# Mutating a nanobody against a CopG family transcriptional regulator

The surface this nanobody covers is formed mainly by two helical stretches of its target, a CopG family transcriptional regulator from Chloroflexota. One presents leucines, isoleucines and a glycine before running into a serine-rich loop, with an arginine nearby. The other presents alanines and negatively charged glutamates.

Target sequence: MAESGFAAIQRSQIEITIGELLLSSDYYMRESIVERLRHMIAHADPSLDISKLSEAAREELVEVGLLPEQ

Starting nanobody: QVQLQESGGGLVQAGGSLRLSCTASGRTSSIKVVGWFRQAPGKDREFVAAIAVRIDYSDNAGSVKGRFTISRDNAKNTVYLQMNSLKPEDTAVYYCAAATRSNRRFSEDYLYWGQGTQVTVSS

Numbering is sequential along each chain and follows no antibody scheme. All structures and outcomes here are computed, and none is measured by experiment.

In the starting model, the nanobody's CDR1 loop places K32 against target L22, E60 and E63, and V33 against L23. In CDR2, A52, I55 and Y57 lie along the leucine-bearing helix, while R54 pairs with target E59. In CDR3, S102, N103 and F106 meet target L22, R30 and S25. Each trial mutates the reference, meaning the best design so far, and is compared with it. Mutations always refer to the nanobody.

Trial 1. Consider V33D with S58W. The pair is predicted to hurt binding. In the reference, V33 rests on target L23, and S58 in CDR2 only grazes that leucine. The variant has no reliable pose, so its contacts are unknown. Putting a charge against leucine is plausibly costly, as is fitting tryptophan where serine was, but the two effects cannot be separated.

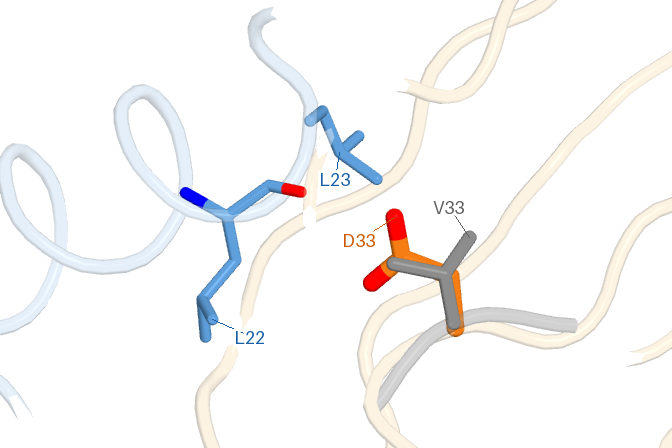
V33D near target L22 and L23, with the variant laid onto the earlier design's pose; in close-ups the old side chain is gray, the new one orange and the target's residues blue. Here and below, any dashes link polar atoms that lie close in one sampled model; only those that persist from model to model count as bonds in the text.

Trial 2. In simulations of the complex, the S58G, R101M, R104V variant is predicted to bind less favorably than the reference. These positions are peripheral: S58 brushes target L23, R104 brushes L23 and S25, and R101 has no lasting contact. The variant cannot be placed with confidence, and such slight original contacts do not explain the loss.

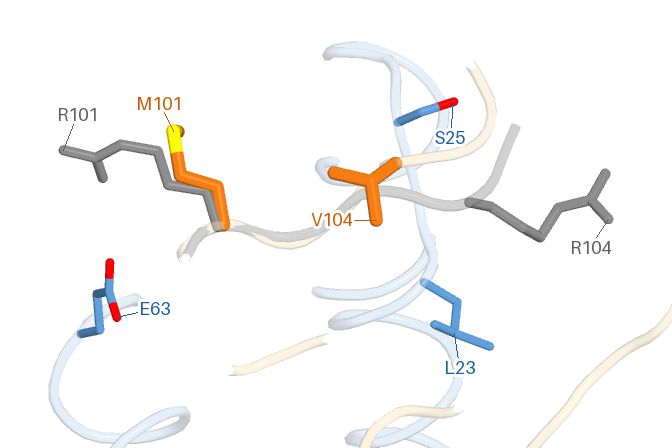
R104V and R101M with target L23, S25 and E63, the variant overlaid on the earlier design's pose.

Trial 3. Given A50I and R54K in CDR2, predicted binding drops. R54 lies against target A56 and forms a salt bridge, a pairing of opposite charges, with E59. Lysine keeps the charge but has less reach and fewer hydrogen-bond donors. Isoleucine adds bulk where A50 only skims L23. With no dependable pose, either could be responsible.

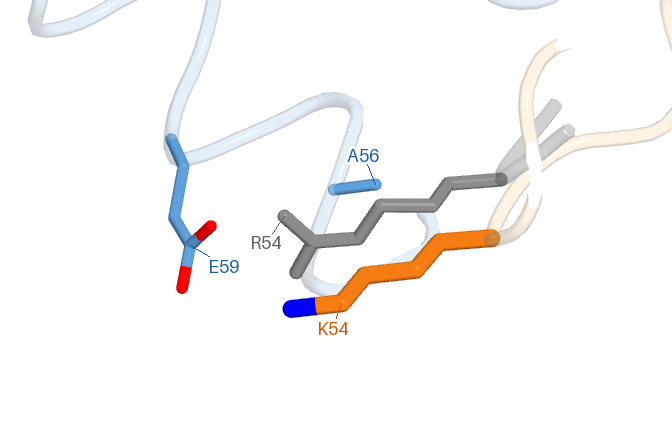
R54K with target A56 and E59.

Trial 4. For the K32M, S102W, F106Y variant, predicted affinity falls relative to the reference. Methionine cannot make K32's salt bridges to target E60 and E63. Tryptophan is far larger than S102, which touches L22 and hydrogen-bonds to R30, and tyrosine adds a hydroxyl where F106 meets S25. The pose is uncertain, so the lost charge is only one possible cause.

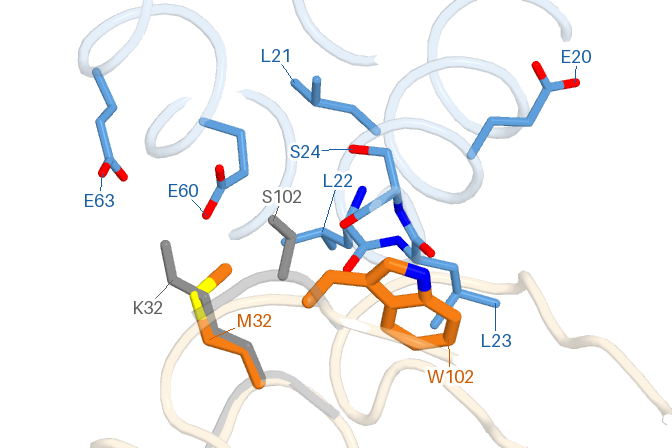
S102W and K32M with target E20 to S24, E60 and E63, the variant overlaid on the earlier design's pose.

Trial 5. With I55L, Y57I and F106W, modelled binding is weaker than the reference's. I55 spans the target's two helices, touching I18, G19, A56 and A57, while Y57 covers I16, G19, E20 and L23. The replacements are all hydrophobic, yet no convincing pose emerges. Shape may matter here as well as hydrophobicity, although the larger ring at 106 could also contribute.

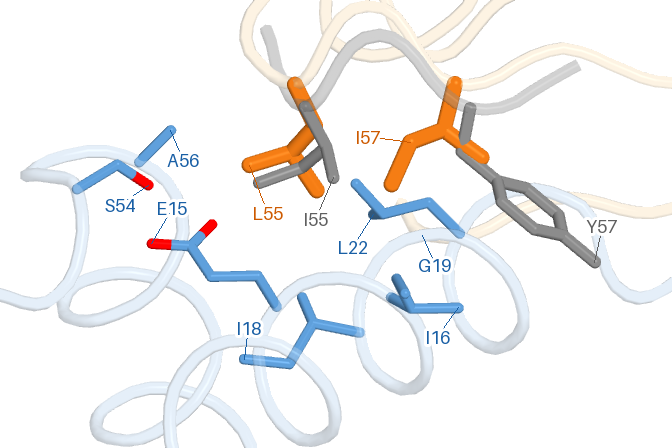
I55L and Y57I with target E15, I16, I18, G19, L22, S54 and A56.

Trial 6. Next come A52F, Y57N and R104W, which together are predicted to hurt binding. A52 sits close against target L22 and L23, where phenylalanine may not fit. Asparagine gives up Y57's broad ring, and tryptophan puts a bulky ring at the edge of the site. These remain inferences, since the variant has no settled pose.

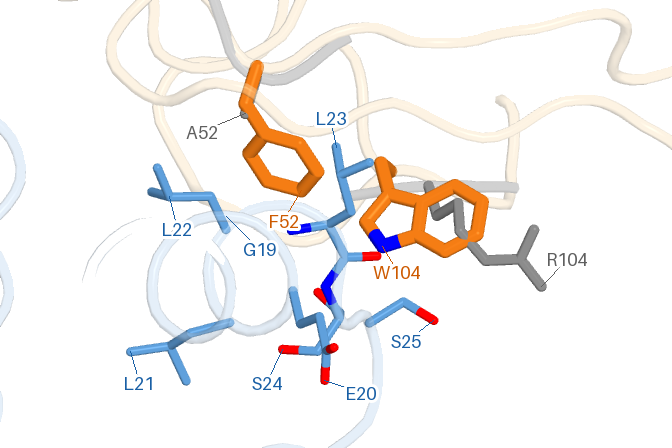
R104W and A52F with target G19 to S25, the variant overlaid on the earlier design's pose.

Trial 7. In simulations, the S102F, N103A variant is predicted to bind far more favorably than the reference. F102 gives up serine's hydrogen bond to target R30 and instead lies against L21, L22 and R30. An aromatic ring suits both the leucines and the long arginine side chain. A103 keeps the hydrogen bond to L22, which joins backbone to backbone and so does not need asparagine. The added packing probably drives the gain, though neither mutation is tested alone. Both carry forward into the new reference.

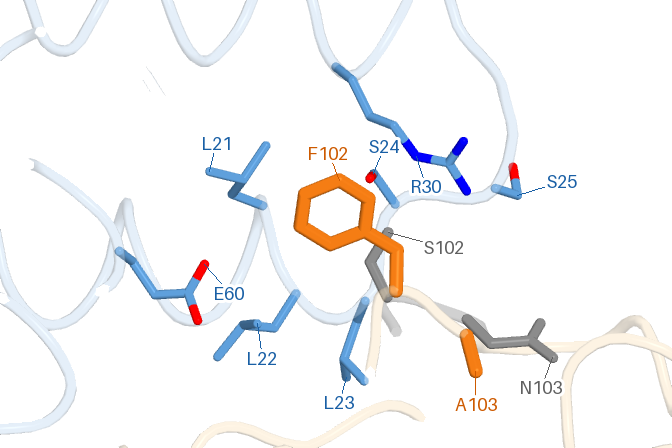
S102F and N103A with target L21 to S25, R30 and E60.

Trial 8. Given V33I, Y57S and F106S, predicted binding drops. I33 touches target L22 and L23, just as V33 does in the reference. S57, however, reaches only G19, losing tyrosine's contacts with I16, E20 and L23. S106 no longer holds against S25, and nanobody K32 slips off L22. Uncovering the helix at position 57 looks like the main cost.

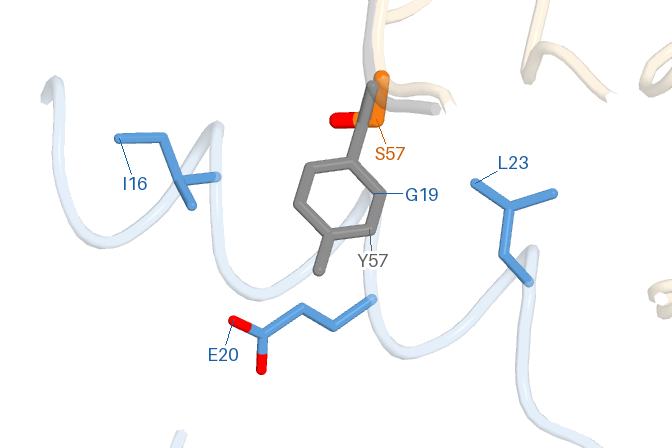
Y57S with target I16, G19, E20 and L23.

Trial 9. For the K32N, A52Q, I55S variant, predicted affinity falls sharply, and no reliable pose remains. Asparagine lacks the charge that pairs K32 with target E60 and E63. Glutamine brings a long polar group to L22 and L23, and serine removes most of the hydrocarbon that I55 sets between the helices. Each is a plausible mismatch.

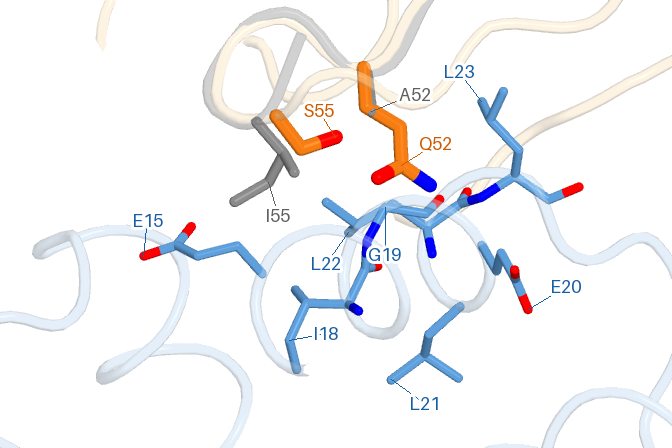
I55S and A52Q with target E15 and I18 to L23, the variant overlaid on the earlier design's pose.

Trial 10. With V33Y, R54K and F102Y, modelled binding is much weaker. The variant's placement is unresolved. Tyrosine may crowd target L22 and L23 where V33 fits, lysine may pair less well with E59, and Y102 adds a polar hydroxyl to the ring lying on L21, L22 and R30.

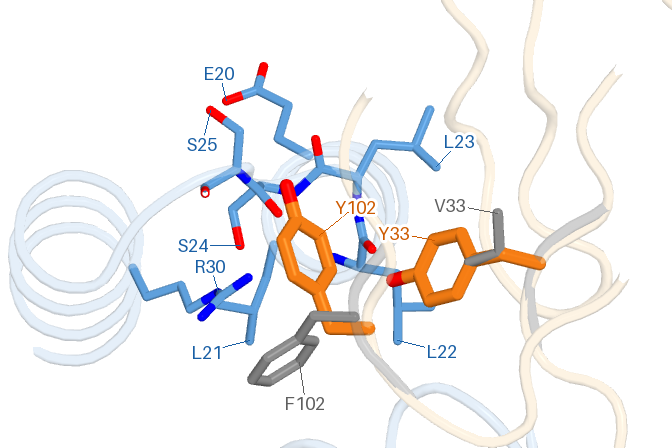
F102Y and V33Y with target E20 to S25 and R30, the variant overlaid on the earlier design's pose.

Trial 11. Now take Y57G, S58P and F102Y. They are predicted to hurt binding severely. Glycine removes the entire side chain covering target I16, G19, E20 and L23, while proline restricts the neighboring backbone and could reshape CDR2. With no trustworthy pose and such drastic partners, little can be concluded about F102Y itself.

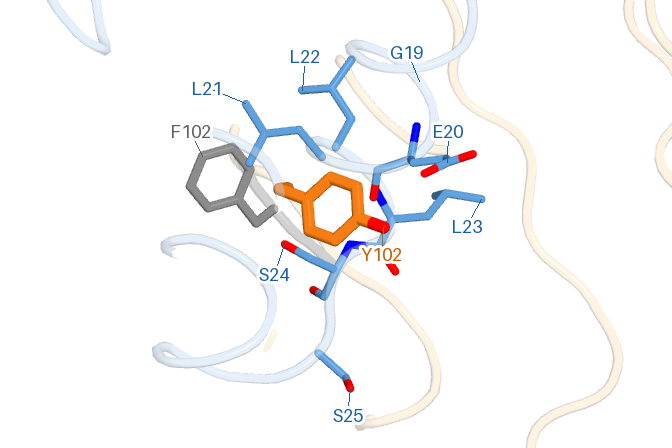
F102Y with target G19 to S25, the variant overlaid on the earlier design's pose.

Trial 12. In simulations, the I51M, A52T, R104G variant is predicted to bind more favorably than the reference. T52 keeps alanine's contacts with target L22 and L23 and adds G19. Because glycine has no side chain, the helix there may have room for this modest enlargement. M51, like isoleucine, only grazes L23. G104 merely brushes L23 and S24, whereas R104 rests on L23 in the reference. Elsewhere, nanobody K32 leaves L22 and I55 leaves G19. T52's fit is a plausible source of the gain, but is not isolated. All three mutations join the reference.

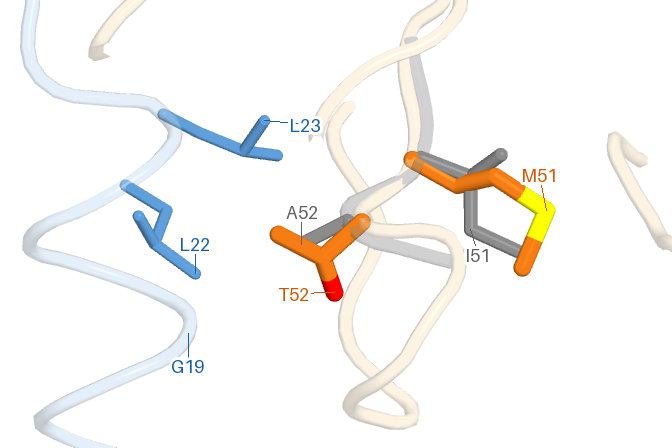
A52T and I51M with target G19, L22 and L23.

Trial 13. Given K32Y, A103G and G104R, predicted binding drops steeply, with no credible pose. Tyrosine cannot replace K32's salt bridges to target E60 and E63. Glycine can still make a backbone hydrogen bond to L22, but may leave the loop too flexible to hold it. Arginine at 104 is present in earlier references, making it the less obvious suspect.

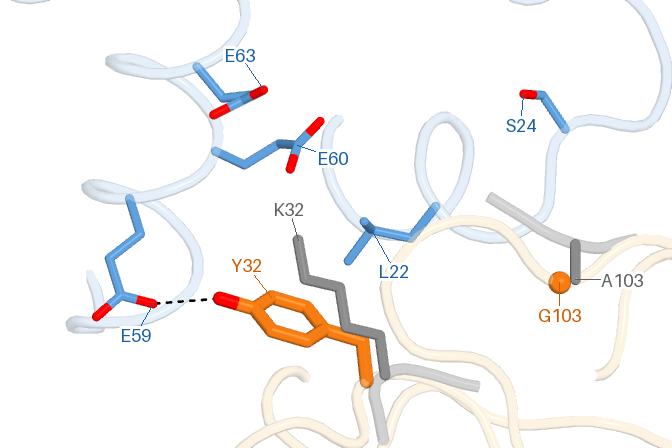
K32Y and A103G with target L22, S24, E59, E60 and E63.

Trial 14. For the A99S, R105T, F106S variant, predicted affinity rises. None of the new CDR3 side chains makes lasting contact with the target. In the reference, R105 only brushes target S25, and neither A99 nor F106 is steadily engaged. Nanobody F102 does change partners, gaining S25 and losing L21, so the loop may settle differently. Direct contacts do not explain the improvement. All three mutations are kept, including F106S, which was part of the losing set in trial 8.

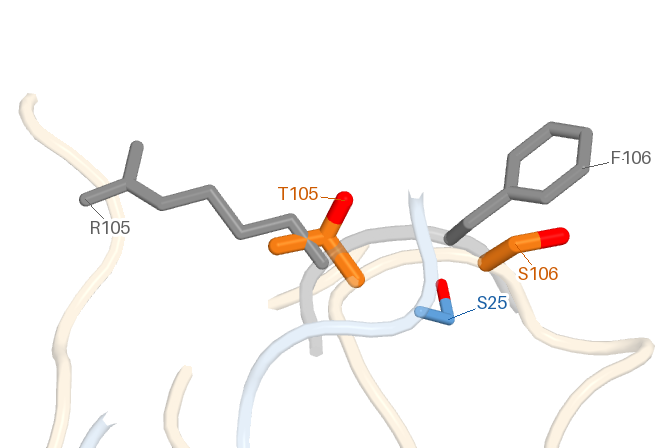
R105T and F106S with target S25.

Trial 15. With R54W, I55W and S58N, modelled binding is far weaker. W54 cannot form the salt bridge to target E59, and W55 may be too large for isoleucine's place against I18, A56 and A57. Position 58 has little contact to lose. The model offers no firm pose to check these explanations against.

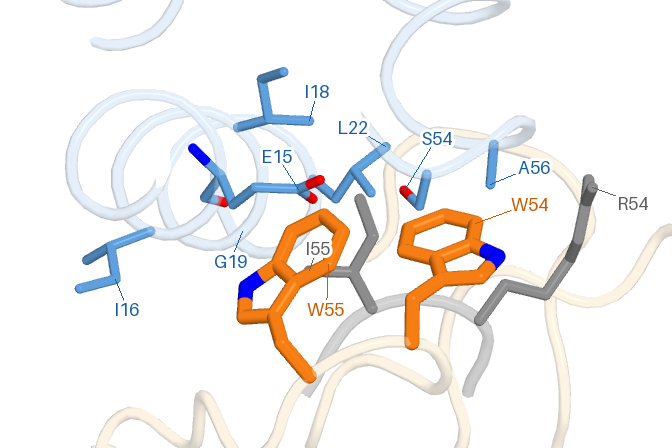
I55W and R54W with target E15, I16, I18, G19, L22, S54 and A56.

Trial 16. Turn to Y57L, S58A and F102Y, which are predicted to hurt binding greatly. L57 retains target G19, E20 and L23 but falls short of I16. A58 skims L23 as serine does. Y102 stays on L22 and R30 while trading S25 for L21, and the reference's hydrogen bond from nanobody D109 to target S25 disappears. Reduced helix coverage and a looser hold on the serine loop may both contribute.

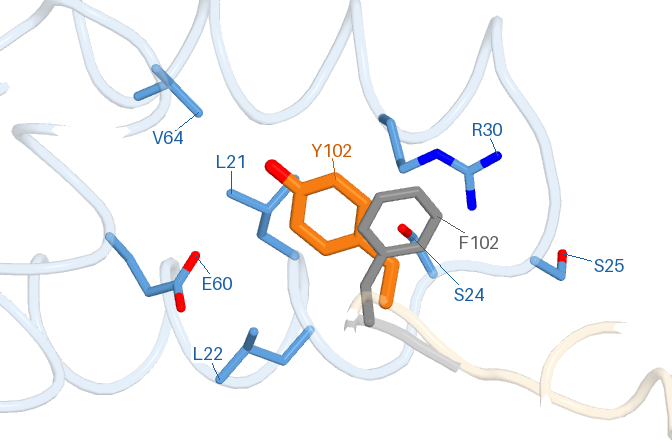
F102Y with target L21, L22, S24, S25, R30, E60 and V64.

Trial 17. In simulations, the Y57L, F102H, D109S variant is predicted to bind far less favorably than the reference. L57 again misses target I16. H102 keeps the contacts with L22, S25 and R30 and even adds a hydrogen bond to R30, but its smaller, more polar ring may suit leucine less well. S109 loses aspartate's hydrogen bond to S25. An added hydrogen bond does not guarantee a better predicted interface.

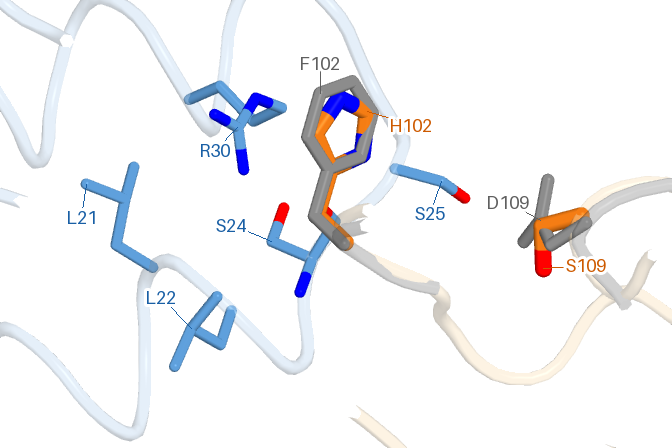
F102H and D109S with target L21, L22, S24, S25 and R30.

The best design overall comes from trial 14 and carries I51M, A52T, A99S, S102F, N103A, R104G, R105T and F106S. Its interface is modelled with confidence, and it is predicted to bind far better than the starting nanobody.

Final nanobody: QVQLQESGGGLVQAGGSLRLSCTASGRTSSIKVVGWFRQAPGKDREFVAAMTVRIDYSDNAGSVKGRFTISRDNAKNTVYLQMNSLKPEDTAVYYCAASTRFAGTSSEDYLYWGQGTQVTVSS

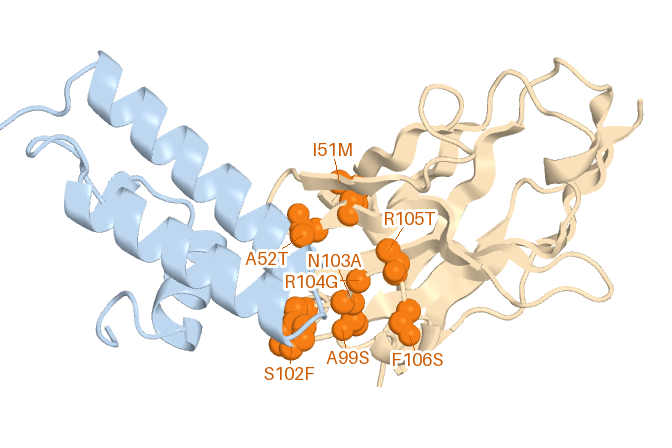
The whole final complex, with the target pale blue, the nanobody pale orange and side chains that differ from the start as orange spheres.

What does this target want from a binder? The predictions favor close hydrophobic cover around target L22 and L23. On the nanobody, that means compact V33 and T52, I55 bridging the helices, and Y57 stretching from L23 to I16. In CDR3, they favor phenylalanine at 102 against target L22, S25 and R30, a backbone hydrogen bond from 103 to L22, and D109 hydrogen-bonding to S25. Small side chains are tolerated at 104 to 106. Along the acidic helix, they favor positive charges, with nanobody K32 facing E60 and R54 facing E59.

The predictions argue against removing those charges, shrinking Y57, putting large side chains at 52 or 55, placing a charge or a ring at 33, or exchanging F102 for a more polar ring. Because every trial combines mutations, these preferences describe patterns across variants, and the effect of any single mutation remains an inference.